# Reading a Nanobody Interface on a Tetratricopeptide Repeat Protein

The binder covers a mostly helical surface of a tetratricopeptide repeat protein from Megasphaera stantonii, where small alanines lie among larger aromatic and aliphatic side chains. It is a 126-residue nanobody (VHH), with three variable loops called CDR1, CDR2 and CDR3.

Target sequence: MRPQNNLGYLYEMGKGVEKDEARAAALYEQAAFAGDGPAQNNLGQLYRDGRGVAQDLQQAAYWFALSAASGYTEGIKNYIHALEHGEGVRQDTQQAAYWHNMLHELEKP

Starting nanobody: QVQLVESGGGLVQAGDSLRLSCAASGRTFSNSAMGWFRQALGKEREFVAVINWSGDSTYYTDSVKGRFTISRDNAKNTVYLQMNSLKPEDTAVYYCARTPVRVRFPVADPILYLYWGQGTQVTVSS

Predicted starting complex, target first:
């Protein structure tokens, strides 16, 4: 994880600092453009929920897709949900099945 | 800015081969996945083939498996699509595309591809 992602989380939750979701989003964005899968997922969640940024399901799906492509399992789960329900992306059960298989392979004991 | 330029399209007959090239210029994204998508007249853009940054992982749409081969030359920042046994159904504008960041898995979803070329027409007559 990048330091910006860790600091973003502290601002998102208000841990040791006053809660500031807009600042959290800005810090996550820096890490997300650097390719950090956890930050991409966290930024996607803020866009999905409209926290710190105006709600934008297309941006959420975009960042979840990049997080999934990084191999971050929470990002894969969030992107599967978006694909199955058409949230910010056209519903696509075939692509969802692809990501279900990838999640299964990554979580093998 | 990243600029992508496709070449190699044209008019051919069924059964012929073509090789498409896509050269990238501007900022280098050596860690990007690169892909080919196509759009036939009146249809949605569809995934054709994608290759990860190292070239060791590829993924193809079912209708082109065994006929098309994607490859890349990272020294030239170029991706290729070798298209064999062409069919009239392959007629489309072919676009190359790149992800903005490193990805671990080559995926078919166009949402991942921020940079797109202008396209090159491939027309396959019967």
């Amino acid at each position: 994880m990048r330091p910006q992602n860790n600091l973003g989380y502290l601002y998102e939750m208000g841990k040791g600092v006053e809660k500031d979701e807009a600042r959290a989003a800005a810090l996550y964005e820096q890490a997300a453009f650097a390719g950090d899968g956890p930050a991409q997922n966290n930024l996607g969640q803020l866009y999905r929920d409209g926290r710190g940024v105006a709600q934008d399901l297309q941006q959420a799906a975009y960042w979840f897709a990049l997080s999934a492509a990084s191999g971050y399992t929470e990002g894969i789960k969030n992107y599967i949900h978006a694909l199955e329900h058409g949230e910010g992306v056209r519903q696509d059960t075939q692509q969802a099945a692809y990501w279900h298989n990838m999640l299964h392979e990554l979580e093998k004991p | 800015q990243v600029q992508l330029v496709e070449s190699g399209g044209g008019l051919v007959q069924a059964g012929d081969s073509l090789r498409l090239s896509c050269a990238a210029s501007g900022r280098t994204f050596s860690n990007s996945a690169m892909g080919w998508f196509r759009q036939a007249l009146g249809k949605e853009r569809e995934f054709v083939a994608v290759i990860n940054w190292s070239g060791d992982s590829t993924y193809y749409t079912d209708s082109v498996k065994g006929r098309f081969t994607i490859s890349r030359d990272n020294a030239k920042n170029t991706v290729y699509l070798q298209m064999n046994s062409l069919k009239p159904e392959d007629t489309a504008v072919y676009y190359c595309a790149r992800t903005p960041v490193r990805v671990r898995f080559p995926v078919a979803d166009p949402i991942l591809y921020l940079y797109w070329g202008q396209g090159t027409q491939v027309t396959v007559s019967s």

All structures and binding outcomes here are computed predictions, with nothing measured. Residues are numbered sequentially along each chain, without an antibody numbering scheme. Each round makes changes to the incumbent, the best nanobody so far.

## Round 1

Q: In CDR3, Val101 rests on target Phe33 and Gly35. Binder Phe105 meets target Gly71, Met102 and Leu106, and shares a backbone hydrogen bond with target Ala69. Good or bad for binding: p.Val101Gly/p.Phe105Leu?

A: Bad, by prediction, so the starting design stays. The variant cannot be placed reliably on the target. Removing one side chain and an aromatic ring probably costs nonpolar packing, though the two effects cannot be separated.

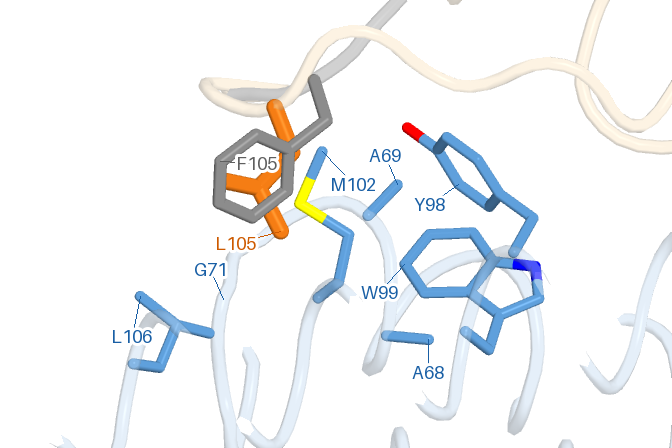
The p.Phe105Leu change, old side chain gray and new orange, with target residues including Ala69, Gly71, Met102 and Leu106 in blue. Here and below, any dashes link polar atoms that lie close in one sampled model; the text goes by what most predictions agree on, which may be fewer bonds.

## Round 2

Q: Tyr59 in CDR2 grazes target Tyr98, and Leu114 in CDR3 grazes target Tyr62. Is p.Tyr59Glu/p.Leu114Ile better, worse or the same as the incumbent?

A: About the same in predicted binding, and neither change is kept. Glu59 makes no lasting contact, while Ile114 settles against target Tyr62. Such light contacts seem to matter little, or their effects cancel.

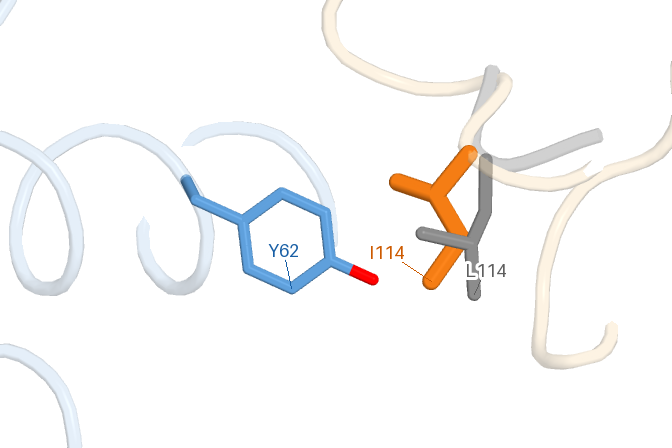
The p.Leu114Ile change beside target Tyr62.

## Round 3

Q: In CDR3, Asp109 hydrogen-bonds to target Tyr79, and Leu112 lies on target Ala65, Leu66 and Ala69. Does p.Asp109Leu/p.Leu112Val make a weaker binder?

A: No, it is predicted to be stronger, and becomes the incumbent. Leu109 meets target Val89, and Val112 meets target Tyr62 and Leu66. The nanobody shifts, gaining contacts that include a hydrogen bond from its Asp62 to target Gln94, and losing others, such as Val101 with target Phe33. Sparing a charged aspartate from partial burial may outweigh the loss of its hydrogen bond.

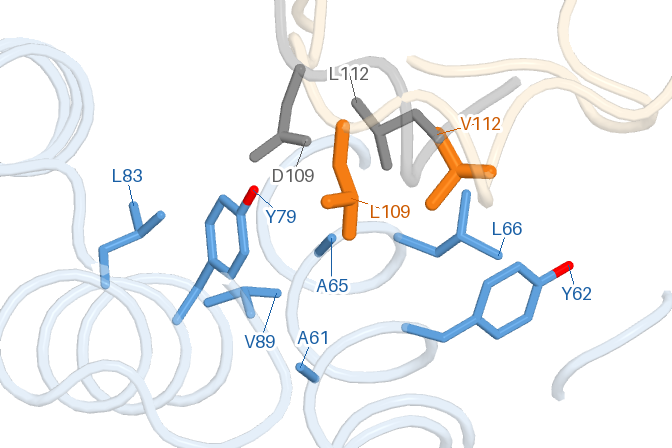
The p.Asp109Leu/p.Leu112Val changes with target Tyr62, Leu66, Tyr79 and Val89.

## Round 4

Q: Thr58 in CDR2 has no stable target contact, while binder Leu109 touches target Val89. Is p.Thr58Ile/p.Leu109Ile good or bad for binding?

A: Neither, as modelled, and the incumbent stays. Ile58 remains unengaged, and Ile109 lies against target Ala65, Tyr79 and Trp99. Position 109 appears to accept either of these equally sized hydrophobic side chains.

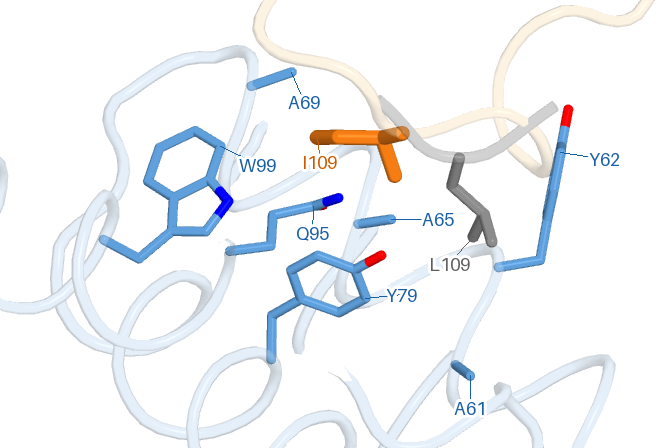
The p.Leu109Ile change with target Ala65, Tyr79 and Trp99.

## Round 5

Q: In CDR3, Arg104 touches target Ser70 and bonds backbone to backbone with target Ala69. Binder Val107 contacts target Ala69 and Trp99. How does p.Arg104Leu/p.Val107Leu compare with the incumbent?

A: Predicted binding is worse, and both changes are dropped. Leu104 preserves the arginine's contacts, and Leu107 adds target Ala65 and Leu66, so the contacts do not explain the decline. Lost charge or crowding could contribute.

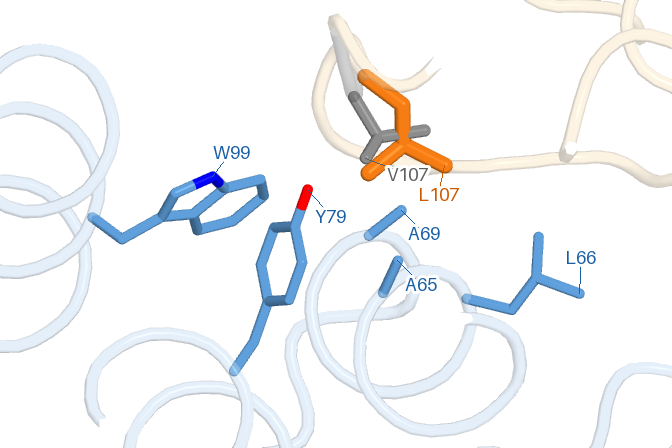
The p.Val107Leu change with target Ala65, Leu66, Ala69 and Trp99.

## Round 6

Q: Neither Ser30 in CDR1 nor Leu114 in CDR3 consistently touches the target in the incumbent. Does p.Ser30Arg/p.Leu114Lys weaken binding?

A: In fact it strengthens computed binding, and both changes carry forward. Neither new residue forms a stable contact that would explain this. Both add positive charge, so longer-range attraction to the target's acidic residues is one possibility.

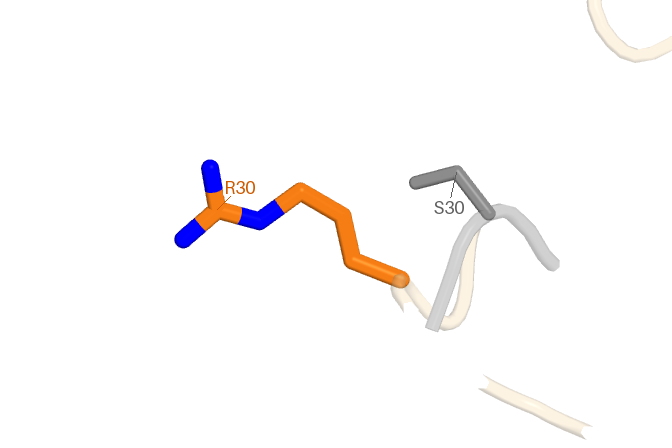
The p.Ser30Arg change, with no target residue near enough to draw.

## Round 7

Q: Ala33 in CDR1 has no regular target partner. In CDR3, Ala108 brushes target Gln95, and Val112 sits on target Tyr62 and Leu66. Good or bad for binding: p.Ala33Asp/p.Ala108Gly/p.Val112Ile?

A: Good, the prediction says, and this becomes the incumbent. Asp33 and Gly108 hold no contact, while Ile112 covers target Ala65 and Leu66. The pose moves, bringing binder Pro100, Val101 and Ile111 onto target Leu66, Phe33 and Ala61, respectively, as binder Tyr59 and Asp62 let go. Better seating of CDR3 may be responsible, but no single change can take the credit.

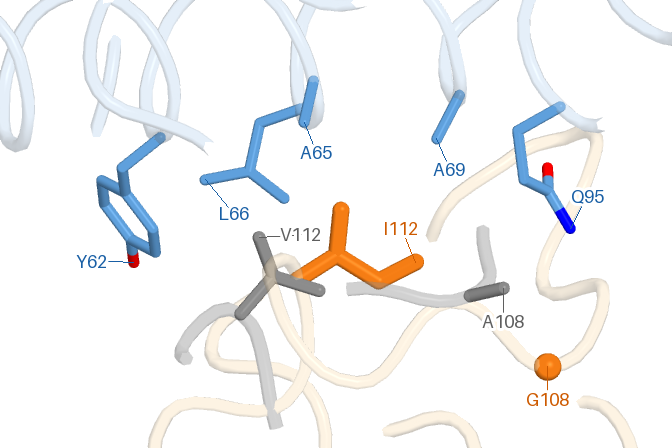
The p.Ala108Gly/p.Val112Ile changes with target Tyr62, Ala65, Leu66 and Gln95.

## Round 8

Q: Ser32 in CDR1 lacks a lasting contact. Binder Phe105 nestles among target Ala69, Gly71, Trp99, Met102 and Leu106, and binder Ile112 touches target Ala65 and Leu66. Is p.Ser32Ala/p.Phe105Tyr/p.Ile112Leu better, worse or the same?

A: Far worse in predicted binding, so the incumbent stands. Ala32 stays unengaged, and Leu112 adds target Ala69. Tyr105 keeps the backbone bond and gains target Ser70, but loses packing against target Ala69, Trp99 and Leu106. Its hydroxyl may suit this nonpolar patch poorly, although that change is not tested alone.

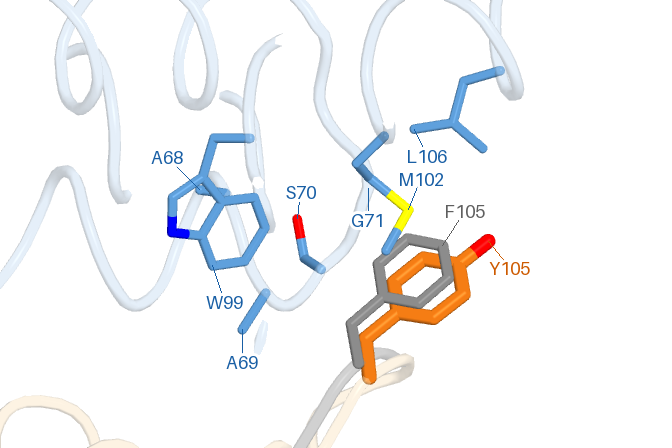
The p.Phe105Tyr change with target Ala69, Ser70, Trp99, Met102 and Leu106.

## Round 9

Q: In CDR3, Leu109 leans on target Gln95 and Trp99, and Ile111 on target Ala61, Tyr62 and Ala65. Would p.Leu109Ala/p.Ile111Thr make a weaker binder?

A: Yes, a far weaker one by prediction, and it is discarded. Ala109 only skims target Tyr79 and Gln95, and Thr111 hardly reaches target Tyr62. Smaller or more polar side chains probably leave this hydrophobic surface poorly covered.

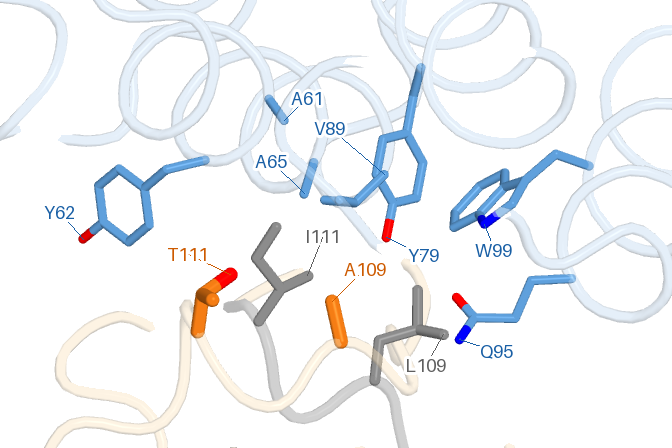
The p.Leu109Ala/p.Ile111Thr changes with target Tyr62, Tyr79, Gln95 and Trp99.

## Round 10

Q: In CDR3, Pro106 has no firm contact, and Ile112 still rests on target Ala65 and Leu66. Is p.Pro106Ala/p.Ile112Leu good or bad for binding?

A: Good, as computed, and both changes are kept. Ala106 reaches target Tyr98 and Trp99, and the restored Leu112 adds target Ala69, though binder Ile111 leaves target Ala61. Removing proline's constraint may let the loop approach the aromatic rings. Leu112 also appears in round 8, suggesting that the other changes there drive that loss.

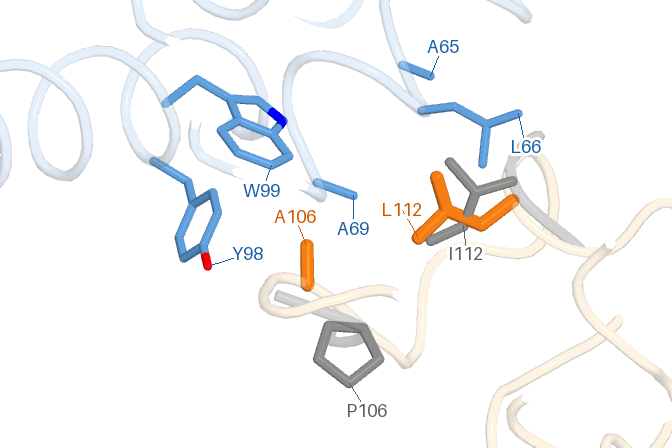
The p.Pro106Ala/p.Ile112Leu changes with target Leu66, Ala69, Tyr98 and Trp99.

## Round 11

Q: Binder Ala106 touches target Tyr98 and Trp99, and binder Ile111 touches target Tyr62 and Ala65. Is p.Ala106Met/p.Ile111Val better than the incumbent, worse or equivalent?

A: Modelled binding is much worse, and neither change survives. Met106 retains only target Trp99, while Val111 keeps the isoleucine's partners. Methionine may be too bulky here, or valine may fill its space less snugly.

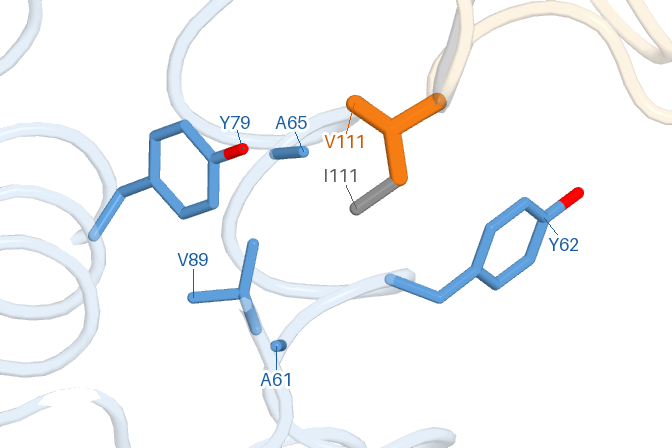
The p.Ile111Val change with target Tyr62, Ala65 and Tyr79.

## Round 12

Q: Val107 and Gly108 in CDR3 now make no persistent target contact. Does p.Val107Leu/p.Gly108Ala weaken binding?

A: No, binding is expected to be stronger, giving a new incumbent. Neither replacement engages the target steadily, so direct contacts offer no explanation. Restoring alanine at 108 might stiffen the loop. Leu107 also belongs to the losing pair in round 5, so that result may reflect its partner change or the different background.

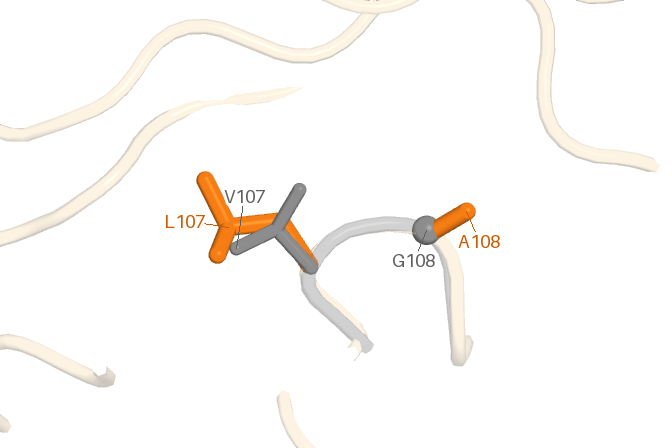
The p.Val107Leu/p.Gly108Ala changes, with no target residue close enough to show.

## Round 13

Q: In CDR3, Pro100 lies against target Phe33 and Leu66, and Ile111 against target Tyr62, Ala65 and Tyr79. Good or bad for binding: p.Pro100Arg/p.Ile111Phe?

A: Bad, according to the prediction, and the incumbent remains. Both positions lose their hold. The nanobody shifts, drawing its Val101 off target Phe33 and Gly35 while its Tyr59 and Asp62 regain contact. The larger side chains probably do not fit the previous pose.

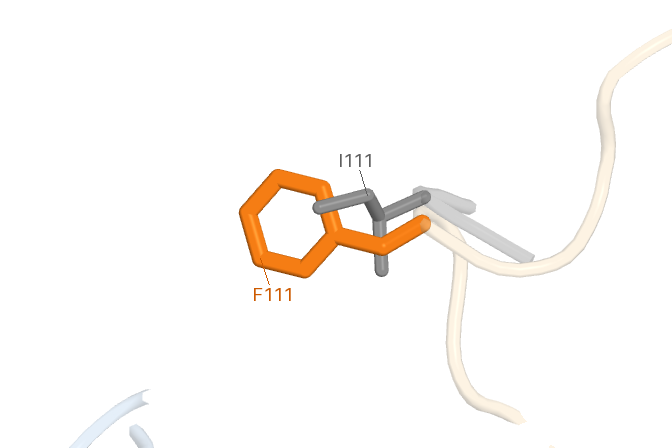
The p.Ile111Phe change, with the old binder laid onto the new pose and no target residue near enough to draw.

## Round 14

Q: Binder Phe105 contacts target Ala69, Ser70, Gly71 and Met102. Binder Leu109 meets target Gln95 and Trp99, and binder Lys114 now touches target Phe33. Is p.Phe105Thr/p.Leu109Asn/p.Lys114Trp better, worse or the same?

A: Far worse in predicted binding, and all three changes are rejected. No dependable binding arrangement emerges, so the new contacts are unknown. Making two hydrophobic contact residues polar is a plausible cause, though the bulky tryptophan could also interfere.

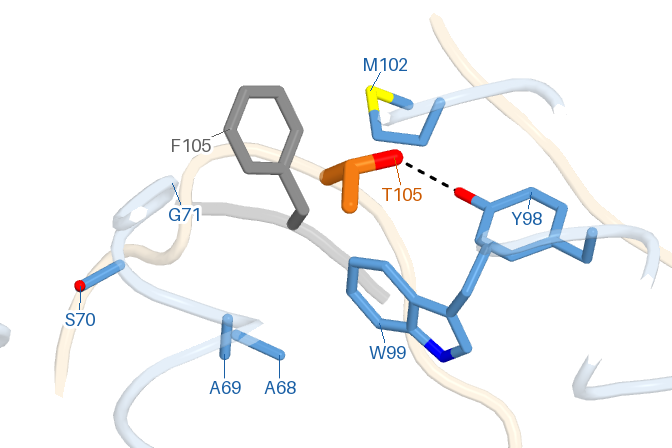
The p.Phe105Thr change with target Ala69, Ser70, Gly71 and Met102.

## Round 15

Q: Binder Arg104 bonds to the backbone of target Ala69 and touches target Ser70. Binder Leu112 covers target Ala65, Leu66 and Ala69. Does p.Arg104Trp/p.Leu112Glu make a weaker binder?

A: Yes, much weaker as modelled, so the incumbent holds. Trp104 keeps those contacts and adds target Gly71. Glu112 hydrogen-bonds to target Tyr79 but leaves target Leu66 and Ala69, while binder Ala106 and Leu109 lose target Trp99. The new bond probably cannot repay the cost of placing a charge on a nonpolar helix face, and losing arginine may also matter.

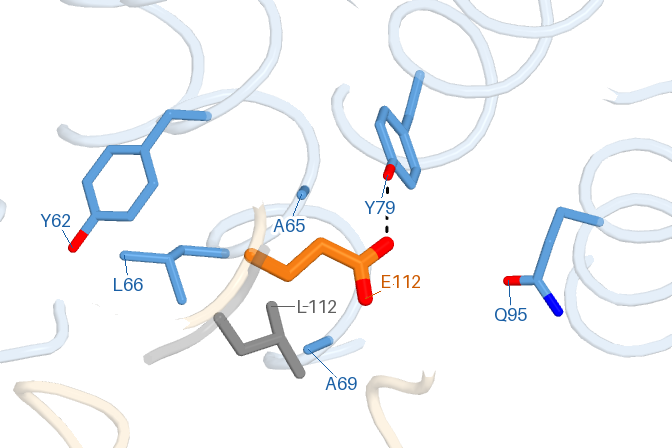
The p.Leu112Glu change with target Ala65, Leu66, Ala69 and Tyr79.

## Round 16

Q: Binder Val101 sits against target Phe33 and Gly35, and binder Arg104 against target Ala69 and Ser70. Is p.Val101Trp/p.Arg104Ser good or bad for binding?

A: Very bad, by prediction, and neither change is adopted. The variant has no trustworthy placement on the target. Tryptophan may overfill the valine's site, though removing arginine could share the blame.

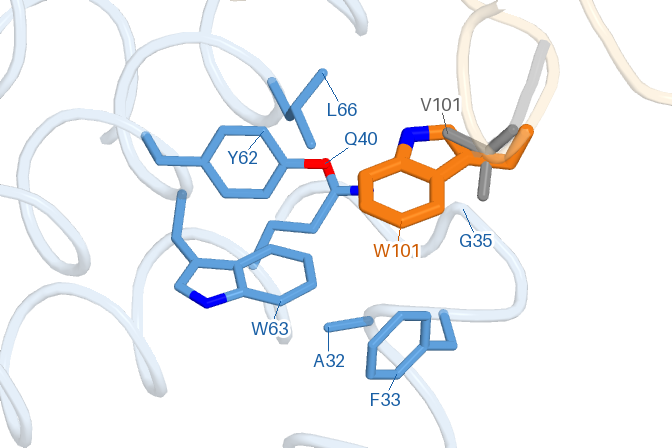
The p.Val101Trp change with target Phe33, Gly35, Gln40 and Leu66.

## What the target wants

The best design comes from round 12. It has a confidently modelled interface and is predicted to bind far better than the starting nanobody. Its net changes are p.Ser30Arg/p.Ala33Asp/p.Pro106Ala/p.Val107Leu/p.Asp109Leu/p.Leu114Lys.

Final nanobody: QVQLVESGGGLVQAGDSLRLSCAASGRTFRNSDMGWFRQALGKEREFVAVINWSGDSTYYTDSVKGRFTISRDNAKNTVYLQMNSLKPEDTAVYYCARTPVRVRFALALPILYKYWGQGTQVTVSS

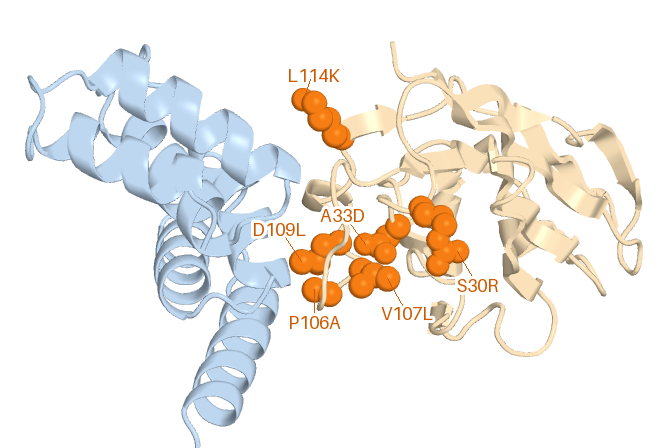
The whole final complex, with the target pale blue, the binder pale orange and side chains that differ from the start as orange spheres.

The predictions favor a largely hydrophobic CDR3 spread over the target helix running through Tyr62, Ala65, Leu66 and Ala69. Binder Val103, Ile111 and Leu112 cover that face, while binder Arg104 and Phe105 hydrogen-bond through their backbones to target Ala69. The phenylalanine also reaches target Met102. On one flank, binder Pro100, Val101 and Lys114 meet target Phe33, and on the other, binder Ala106 and Leu109 meet target Trp99. The nanobody's framework Glu44 forms a salt bridge with target Arg90.

Because the changes come in groups, preferences at single positions are inferences. The favored binders have compact nonpolar residues at 100 and 101, arginine at 104, phenylalanine at 105, alanine at 106, leucine or isoleucine at 109, isoleucine at 111 and an aliphatic residue such as leucine at 112. The predictions disfavor variants that put polar groups at 105, 109, 111 or 112, shrink or enlarge 101 or 111, or give up the arginine at 104.